Interviewer: What surface does this minibinder cover on its target, a bacterial signal transduction response regulator?

Designer: Its two helices lie across a target helix that mixes acidic and hydrophobic side chains, and reach the neighboring loops. All the structures are predicted, and every effect on binding is a computed judgment of the modelled interface, with nothing measured.

Interviewer: The target sequence is: MTAKKTTSAKKPGAKRATGEHAKGAGDEPLVLIADDFGDAREMYREYLVFSGFRAAEARDGKEAIERAHELAPSVILMDLAMPSMDGWEATRRLKADARTKKIPVIAITGHALSGDAERARAAGCDGVLSKPCLPERVVEEVRRVLARRRA

The starting binder is: LLERIRRILKLPARYKEKYIAQGYEFTEEEAEEFQEAMNKLAKLILERDKEEKKKGKKKGKKQ

Predicted structure:
């Protein structure tokens, strides 16, 4: 007669994400927000914080590069149309520098119909969002980009 | 706090003014979606503030 096989591998590891108790892998991911429009930066920061991220800010492309070196963020949201040093130039410099080239850059542009999305990807951006950028879309894109293994 | 909430709720209109002058386009549908998102964010901020005041009240004991 047949012998009953036995076996079951049960993983009782239930992970619950309760507020302060949801400490998994150390620091929450840090998002650097580079945009010259302060109200927009505040909007993105608040929504990202509610979504479980930390946020830092930069007001132009030069500050974005400086803060990226200083903070080593997990991802950068880069408004491409900033005054002084724009986000195009900042992205180029970040992607040319070995210290920062692996940091994902999500471009935010107002000229999606003019081929900015293709241009941003050619410059090495890992994601592209068009203005007006809903905060839910920002969080989704940040999660998508972080889910793709970054070094 | 209230001034922050007012700025957030007015952000879609300020976005439209700022970016139309720069050649960006806002559809009416996009403006409505943006306003809904700002209404939700304002509610989340207000709820967070109320929760923090309740926690501060409970642990407001002096050492």
């Amino acid at each position: 007669m047949t012998a009953k096989k036995t076996t079951s591998a049960k993983k009782p590891g239930a992970k619950r994400a309760t507020g302060e108790h949801a400490k998994g892998a150390g620091d929450e991911p840090l998002v650097l927000i580079a945009d010259d429009f302060g109200d927009a930066r505040e909007m993105y920061r608040e929504y990202l914080v509610f979504s479980g991220f930390r946020a830092a800010e930069a007001r132009d492309g030069k500050e974005a590069i400086e803060r990226a070196h200083e903070l080593a963020p997990s991802v950068i949201l880069m408004d491409l149309a900033m005054p002084s040093m724009d986000g195009w130039e900042a992205t180029r410099r970040l992607k040319a520098d070995a210290r920062t080239k692996k940091i994902p850059v999500i471009a935010i542009t107002g000229h999606a119909l003019s081929g900015d999305a293709e241009r941003a990807r050619a410059a090495g951006c890992d994601g592209v969002l068009s203005k007006p950028c809903l905060p839910e879309r920002v969080v989704e894109e940040v999660r998508r980009v972080l889910a793709r293994r970054r070094a | 706090l209230l001034e922050r909430i007012r700025r957030i709720l007015k952000l879609p209109a300020r976005y439209k003014e700022k970016y139309i002058a720069q050649g960006y386009e806002f559809t009416e549908e996009e403006a409505e979606e943006f306003q809904e998102a700002m209404n939700k964010l304002a509610k989340l901020i207000l709820e967070r503030d109320k929760e923090e005041k309740k926690k501060g009240k409970k642990k407001g004991k002096k050492q």

What happens with Ile45 to Met, in the binder's second helix?

Designer: It scores level with the starting design, which remains the current lead. Both side chains pack against the target's Glu46 and Phe50, so flexible methionine appears to do the same job as branched isoleucine.

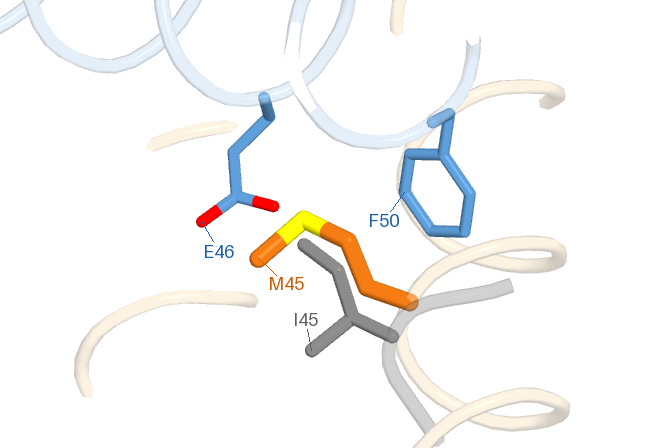
Ile45 to Met beside the target's Glu46 and Phe50, with the old side chain gray, the new one orange and target residues blue. These views use one predicted model apiece and draw its polar contacts as dashes; the text goes by what most predictions agree on, which may be fewer bonds.

Interviewer: And Phe34 to Met, in the same helix?

Designer: The calculation has no real preference, so phenylalanine stays. Methionine keeps the contacts with the target's Met43 and Pro132 but loses Leu134. Another sizable hydrophobic side chain apparently serves here.

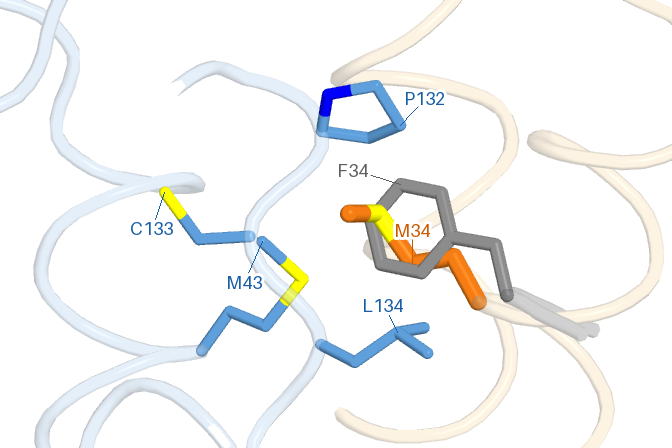
Phe34 to Met near the target's Met43, Pro132, Cys133 and Leu134.

Interviewer: What about Arg4 to Lys, in the first helix?

Designer: That variant scores about the same and is not adopted. Lysine preserves the salt bridges to the target's Glu42 and Glu46, though it sits near the like-charged Arg45. Either positive side chain seems adequate.

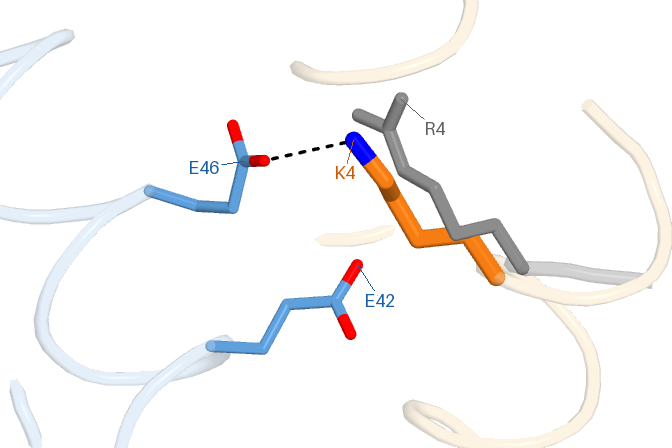
Arg4 to Lys with the target's Glu42 and Glu46.

Interviewer: Further along that helix, Lys18 to Arg?

Designer: It is favored by the calculation and becomes the current lead. Lysine packs on the target's Phe37; arginine does too, and adds a salt bridge to Asp36. Its longer reach and broad charged tip probably let it engage both loop residues.

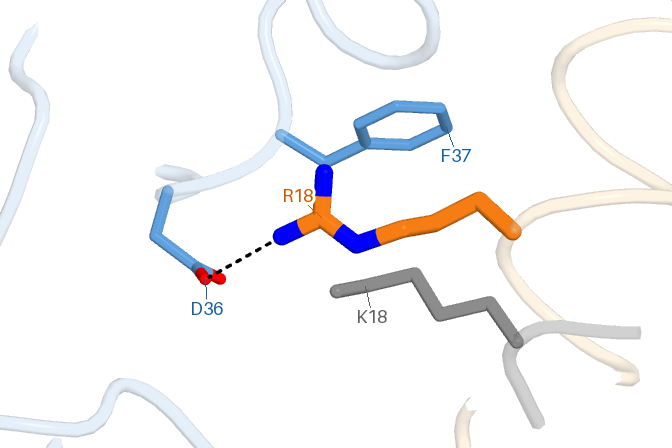
Lys18 to Arg with the target's Asp36 and Phe37.

Interviewer: Next door, how does Tyr19 to Met fare?

Designer: It scores above the current lead and is carried forward. Methionine gives up tyrosine's hydrogen bond to the backbone of the target's Lys131 but still packs on Lys131 and Pro132. Meanwhile the binder's Tyr15 leaves the target's Phe37 and gains hydrogen bonds to Tyr44 and the Cys133 backbone. The slimmer side chain may help by letting that neighbor settle differently.

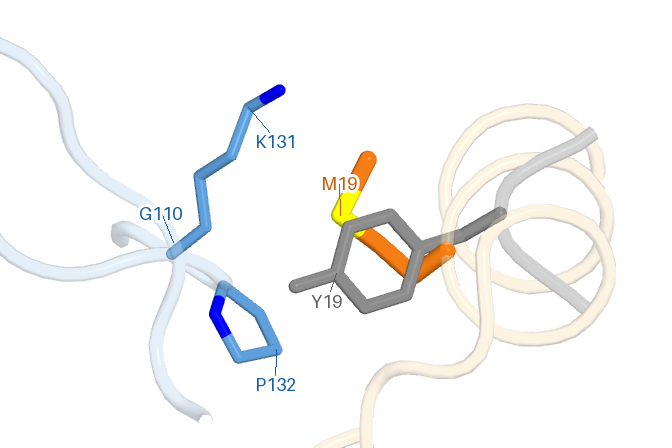
Tyr19 to Met near the target's Gly110, Lys131 and Pro132.

Interviewer: What does Glu30 to Gln do, early in the second helix?

Designer: The mutation is computed to be favorable and joins the other two in the current lead. Glutamate has no consistent target contact, and glutamine only grazes the target's Pro132, so contacts do not explain the gain. Removing a negative charge near an acidic surface is one possible reason.

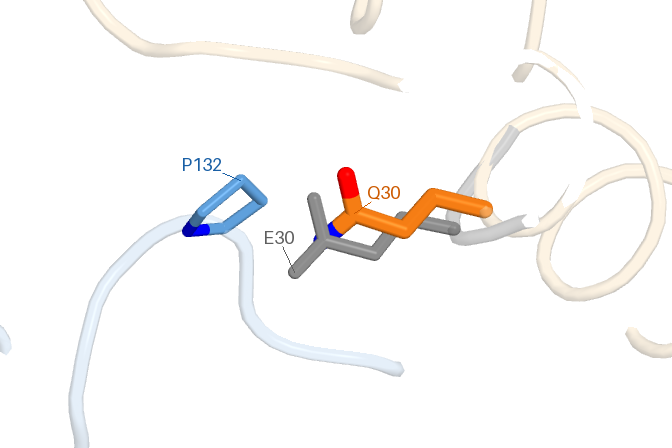
Glu30 to Gln near the target's Pro132.

Interviewer: And Met38 to Val, midway along that helix?

Designer: This scores below the current lead, so methionine stays. Methionine packs against the target's Met43 and Tyr47, whereas valine hardly reaches Met43. It is probably too short for the space, and its branching also suits helices less well.

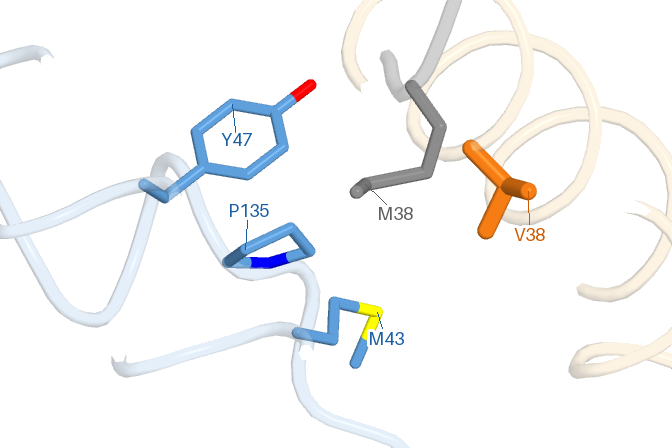
Met38 to Val near the target's Met43, Tyr47 and Pro135.

Interviewer: Back in the first helix, Arg4 to Glu?

Designer: The calculation disfavors it, and it is dropped. A salt bridge to the target's Glu46 gives way to two negative charges close together. Since lysine is tolerated here, the sign of the charge seems to matter more than the exact shape.

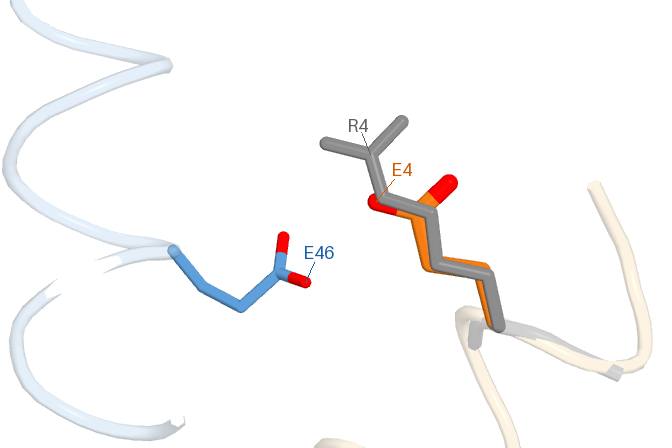
Arg4 to Glu beside the target's Glu46.

Interviewer: How about Tyr15 to Thr, in the same helix?

Designer: That falls far below the current lead. Tyrosine packs on the target's Ala40, Met43 and Pro132 and hydrogen-bonds to the Cys133 backbone. Threonine keeps the first two and bonds to the Ala40 backbone, but misses Pro132 and Cys133. The binder's Arg18 also loses its salt bridge. Tyrosine thus appears to anchor the binder by spanning the target's helix and loop.

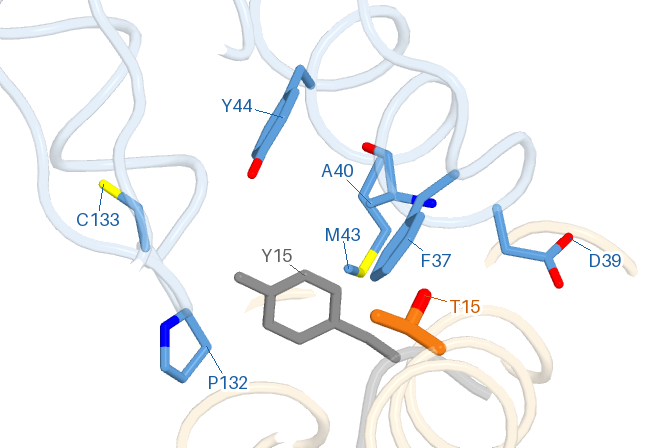
Tyr15 to Thr among the target's Phe37, Asp39, Ala40, Met43, Tyr44, Pro132 and Cys133.

Interviewer: And Ile8 to Tyr, two turns earlier?

Designer: It is computed to be unfavorable, so isoleucine remains. Isoleucine rests on the target's Glu46, and tyrosine adds Glu42. However, the binder's Leu11 loses its contact with Glu42, and its Tyr15 shifts from the target's Ala40 toward Phe37. The bulky ring may disturb how the helix sits.

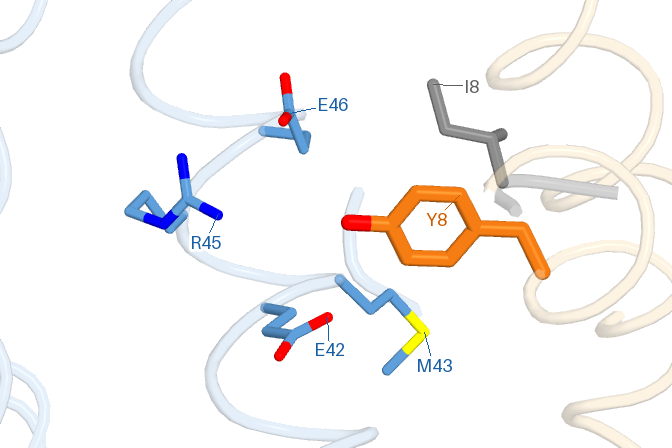
Ile8 to Tyr near the target's Glu42, Met43, Arg45 and Glu46.

Interviewer: What comes of Leu41 to Phe, in the second helix?

Designer: The variant scores below the current lead and is set aside. Both residues pack on the target's Glu46, Tyr47 and Phe50, so local contacts give no clear reason. Elsewhere, the binder's Met19 and Phe34 lose the target's Pro132 and Pro135 respectively, hinting that the larger ring nudges the binder out of place.

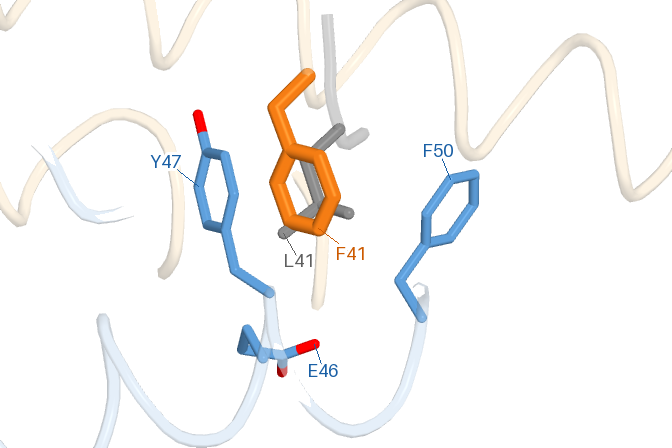
Leu41 to Phe against the target's Glu46, Tyr47 and Phe50.

Interviewer: In the binder's connecting loop, Tyr24 to Glu?

Designer: It is disfavored by the calculation, and tyrosine stays. The ring packs on the target's Gly110 and Lys131. Glutamate keeps Gly110 and hydrogen-bonds to His111, but loses Lys131 despite their opposite charges. The new bond apparently does not make up for the aromatic packing.

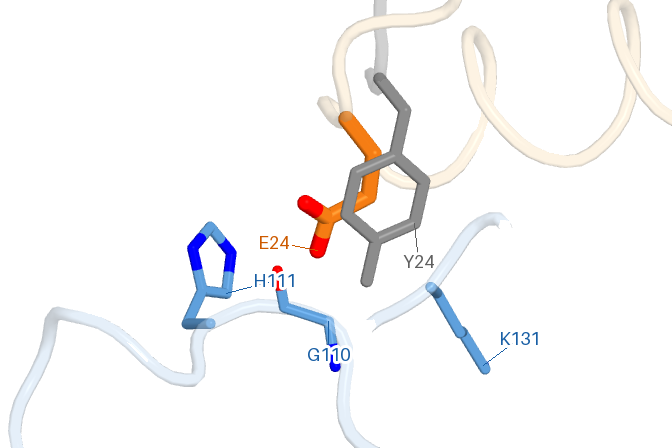
Tyr24 to Glu near the target's Gly110, His111 and Lys131.

Interviewer: And Lys40 to Arg, in the second helix?

Designer: The calculation is neutral, leaving the current lead unchanged. Lysine only brushes the target's Tyr47 and Glu136, while arginine forms a salt bridge with Glu136. Water may compete for this pair, leaving little net benefit.

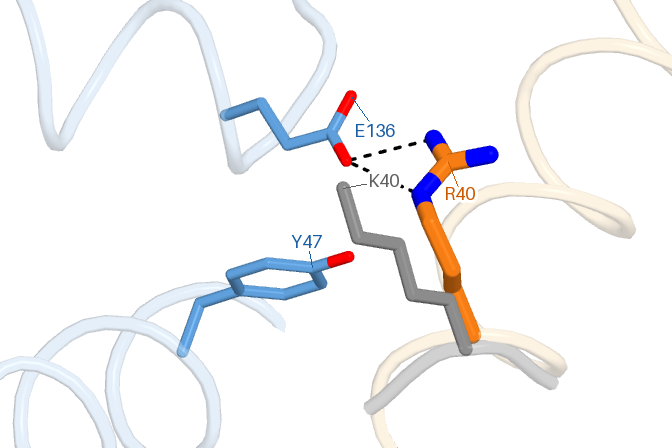
Lys40 to Arg near the target's Tyr47 and Glu136.

Interviewer: How does Tyr15 to His compare?

Designer: It scores below the current lead, by less than threonine does, and is not kept. Histidine packs on the target's Ala40 and Met43 but loses Pro132 and the Cys133 hydrogen bond, and the binder's Arg18 again loses its salt bridge. A smaller ring seems to replace only part of tyrosine's bulk and reach.

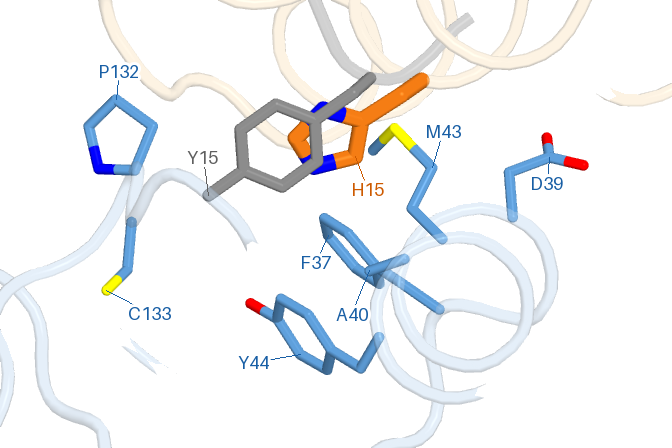
Tyr15 to His among the target's Phe37, Asp39, Ala40, Met43, Tyr44, Pro132 and Cys133.

Interviewer: One turn earlier, Leu11 to Asp?

Designer: That is computed to be strongly unfavorable and is discarded. Leucine packs against the target's Asp39, Glu42 and Met43. The variant cannot be placed reliably, so its contacts are unknown. Plausibly, aspartate both removes hydrophobic packing and puts a negative charge between two acidic residues.

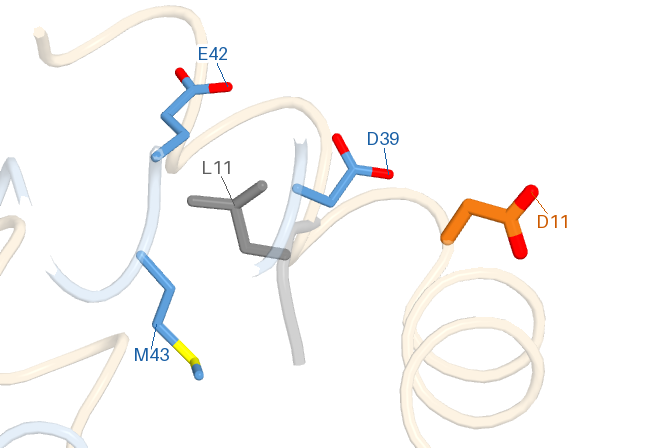
Leu11 to Asp, overlaid on the current lead's pose, with the target's Asp39, Glu42 and Met43.

Interviewer: And Arg14 to Phe, also in the first helix?

Designer: The calculation disfavors it, so arginine stays. Both side chains touch the target's Asp39, but only arginine forms a salt bridge. An uncharged ring is probably a poorer partner for that carboxylate.

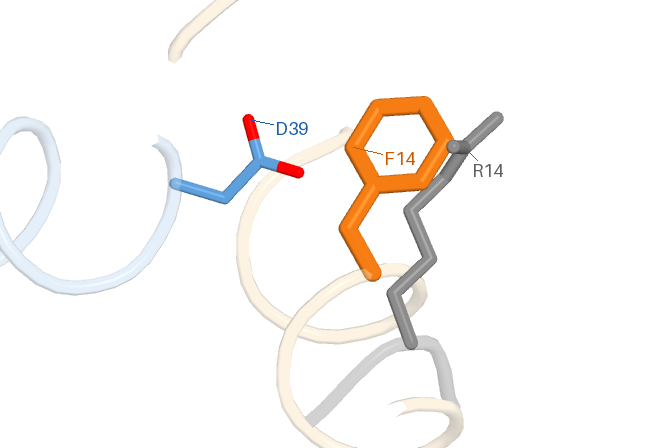
Arg14 to Phe beside the target's Asp39.

Interviewer: Which design comes out best overall?

Designer: The one combining Lys18 to Arg, Tyr19 to Met and Glu30 to Gln. It scores far above the start, and its interface is predicted with confidence.

Its sequence is: LLERIRRILKLPARYKERMIAQGYEFTEEQAEEFQEAMNKLAKLILERDKEEKKKGKKKGKKQ

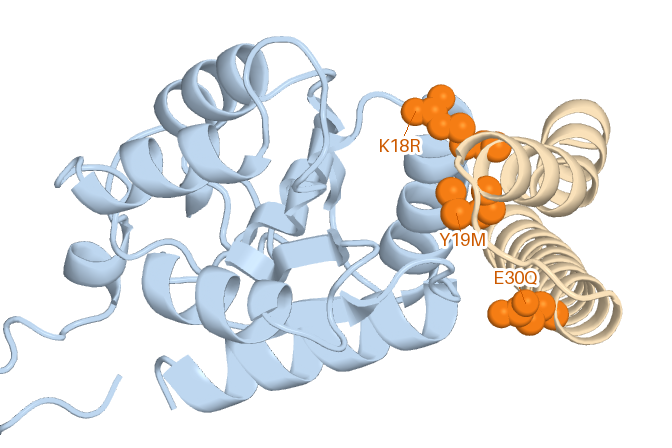
The whole final complex, with the target pale blue, the binder pale orange and the mutated side chains as orange spheres.

Interviewer: So what does this target want from a binder?

Designer: The predictions favor a hydrophobic center bordered by positive charge. In the binder, Tyr15 reaches from the target's Met43 to the Cys133 backbone, while Leu11 and Met38 also cover Met43. Position 34 takes phenylalanine or methionine, and Leu41 fits against the target's Tyr47 and Phe50. Along the target's loops, the binder does well with Met19, Tyr24 and a neutral Gln30.

For the acidic border, the predictions favor arginine or lysine at binder position 4 and arginine at 14 and 18, facing the target's Glu46, Asp39 and Asp36 respectively. They disfavor acidic residues at binder positions 4, 11 and 24, smaller side chains at 15 and 38, and aromatic rings at 8, 14 and 41. An added salt bridge or hydrogen bond does not by itself guarantee better predicted binding.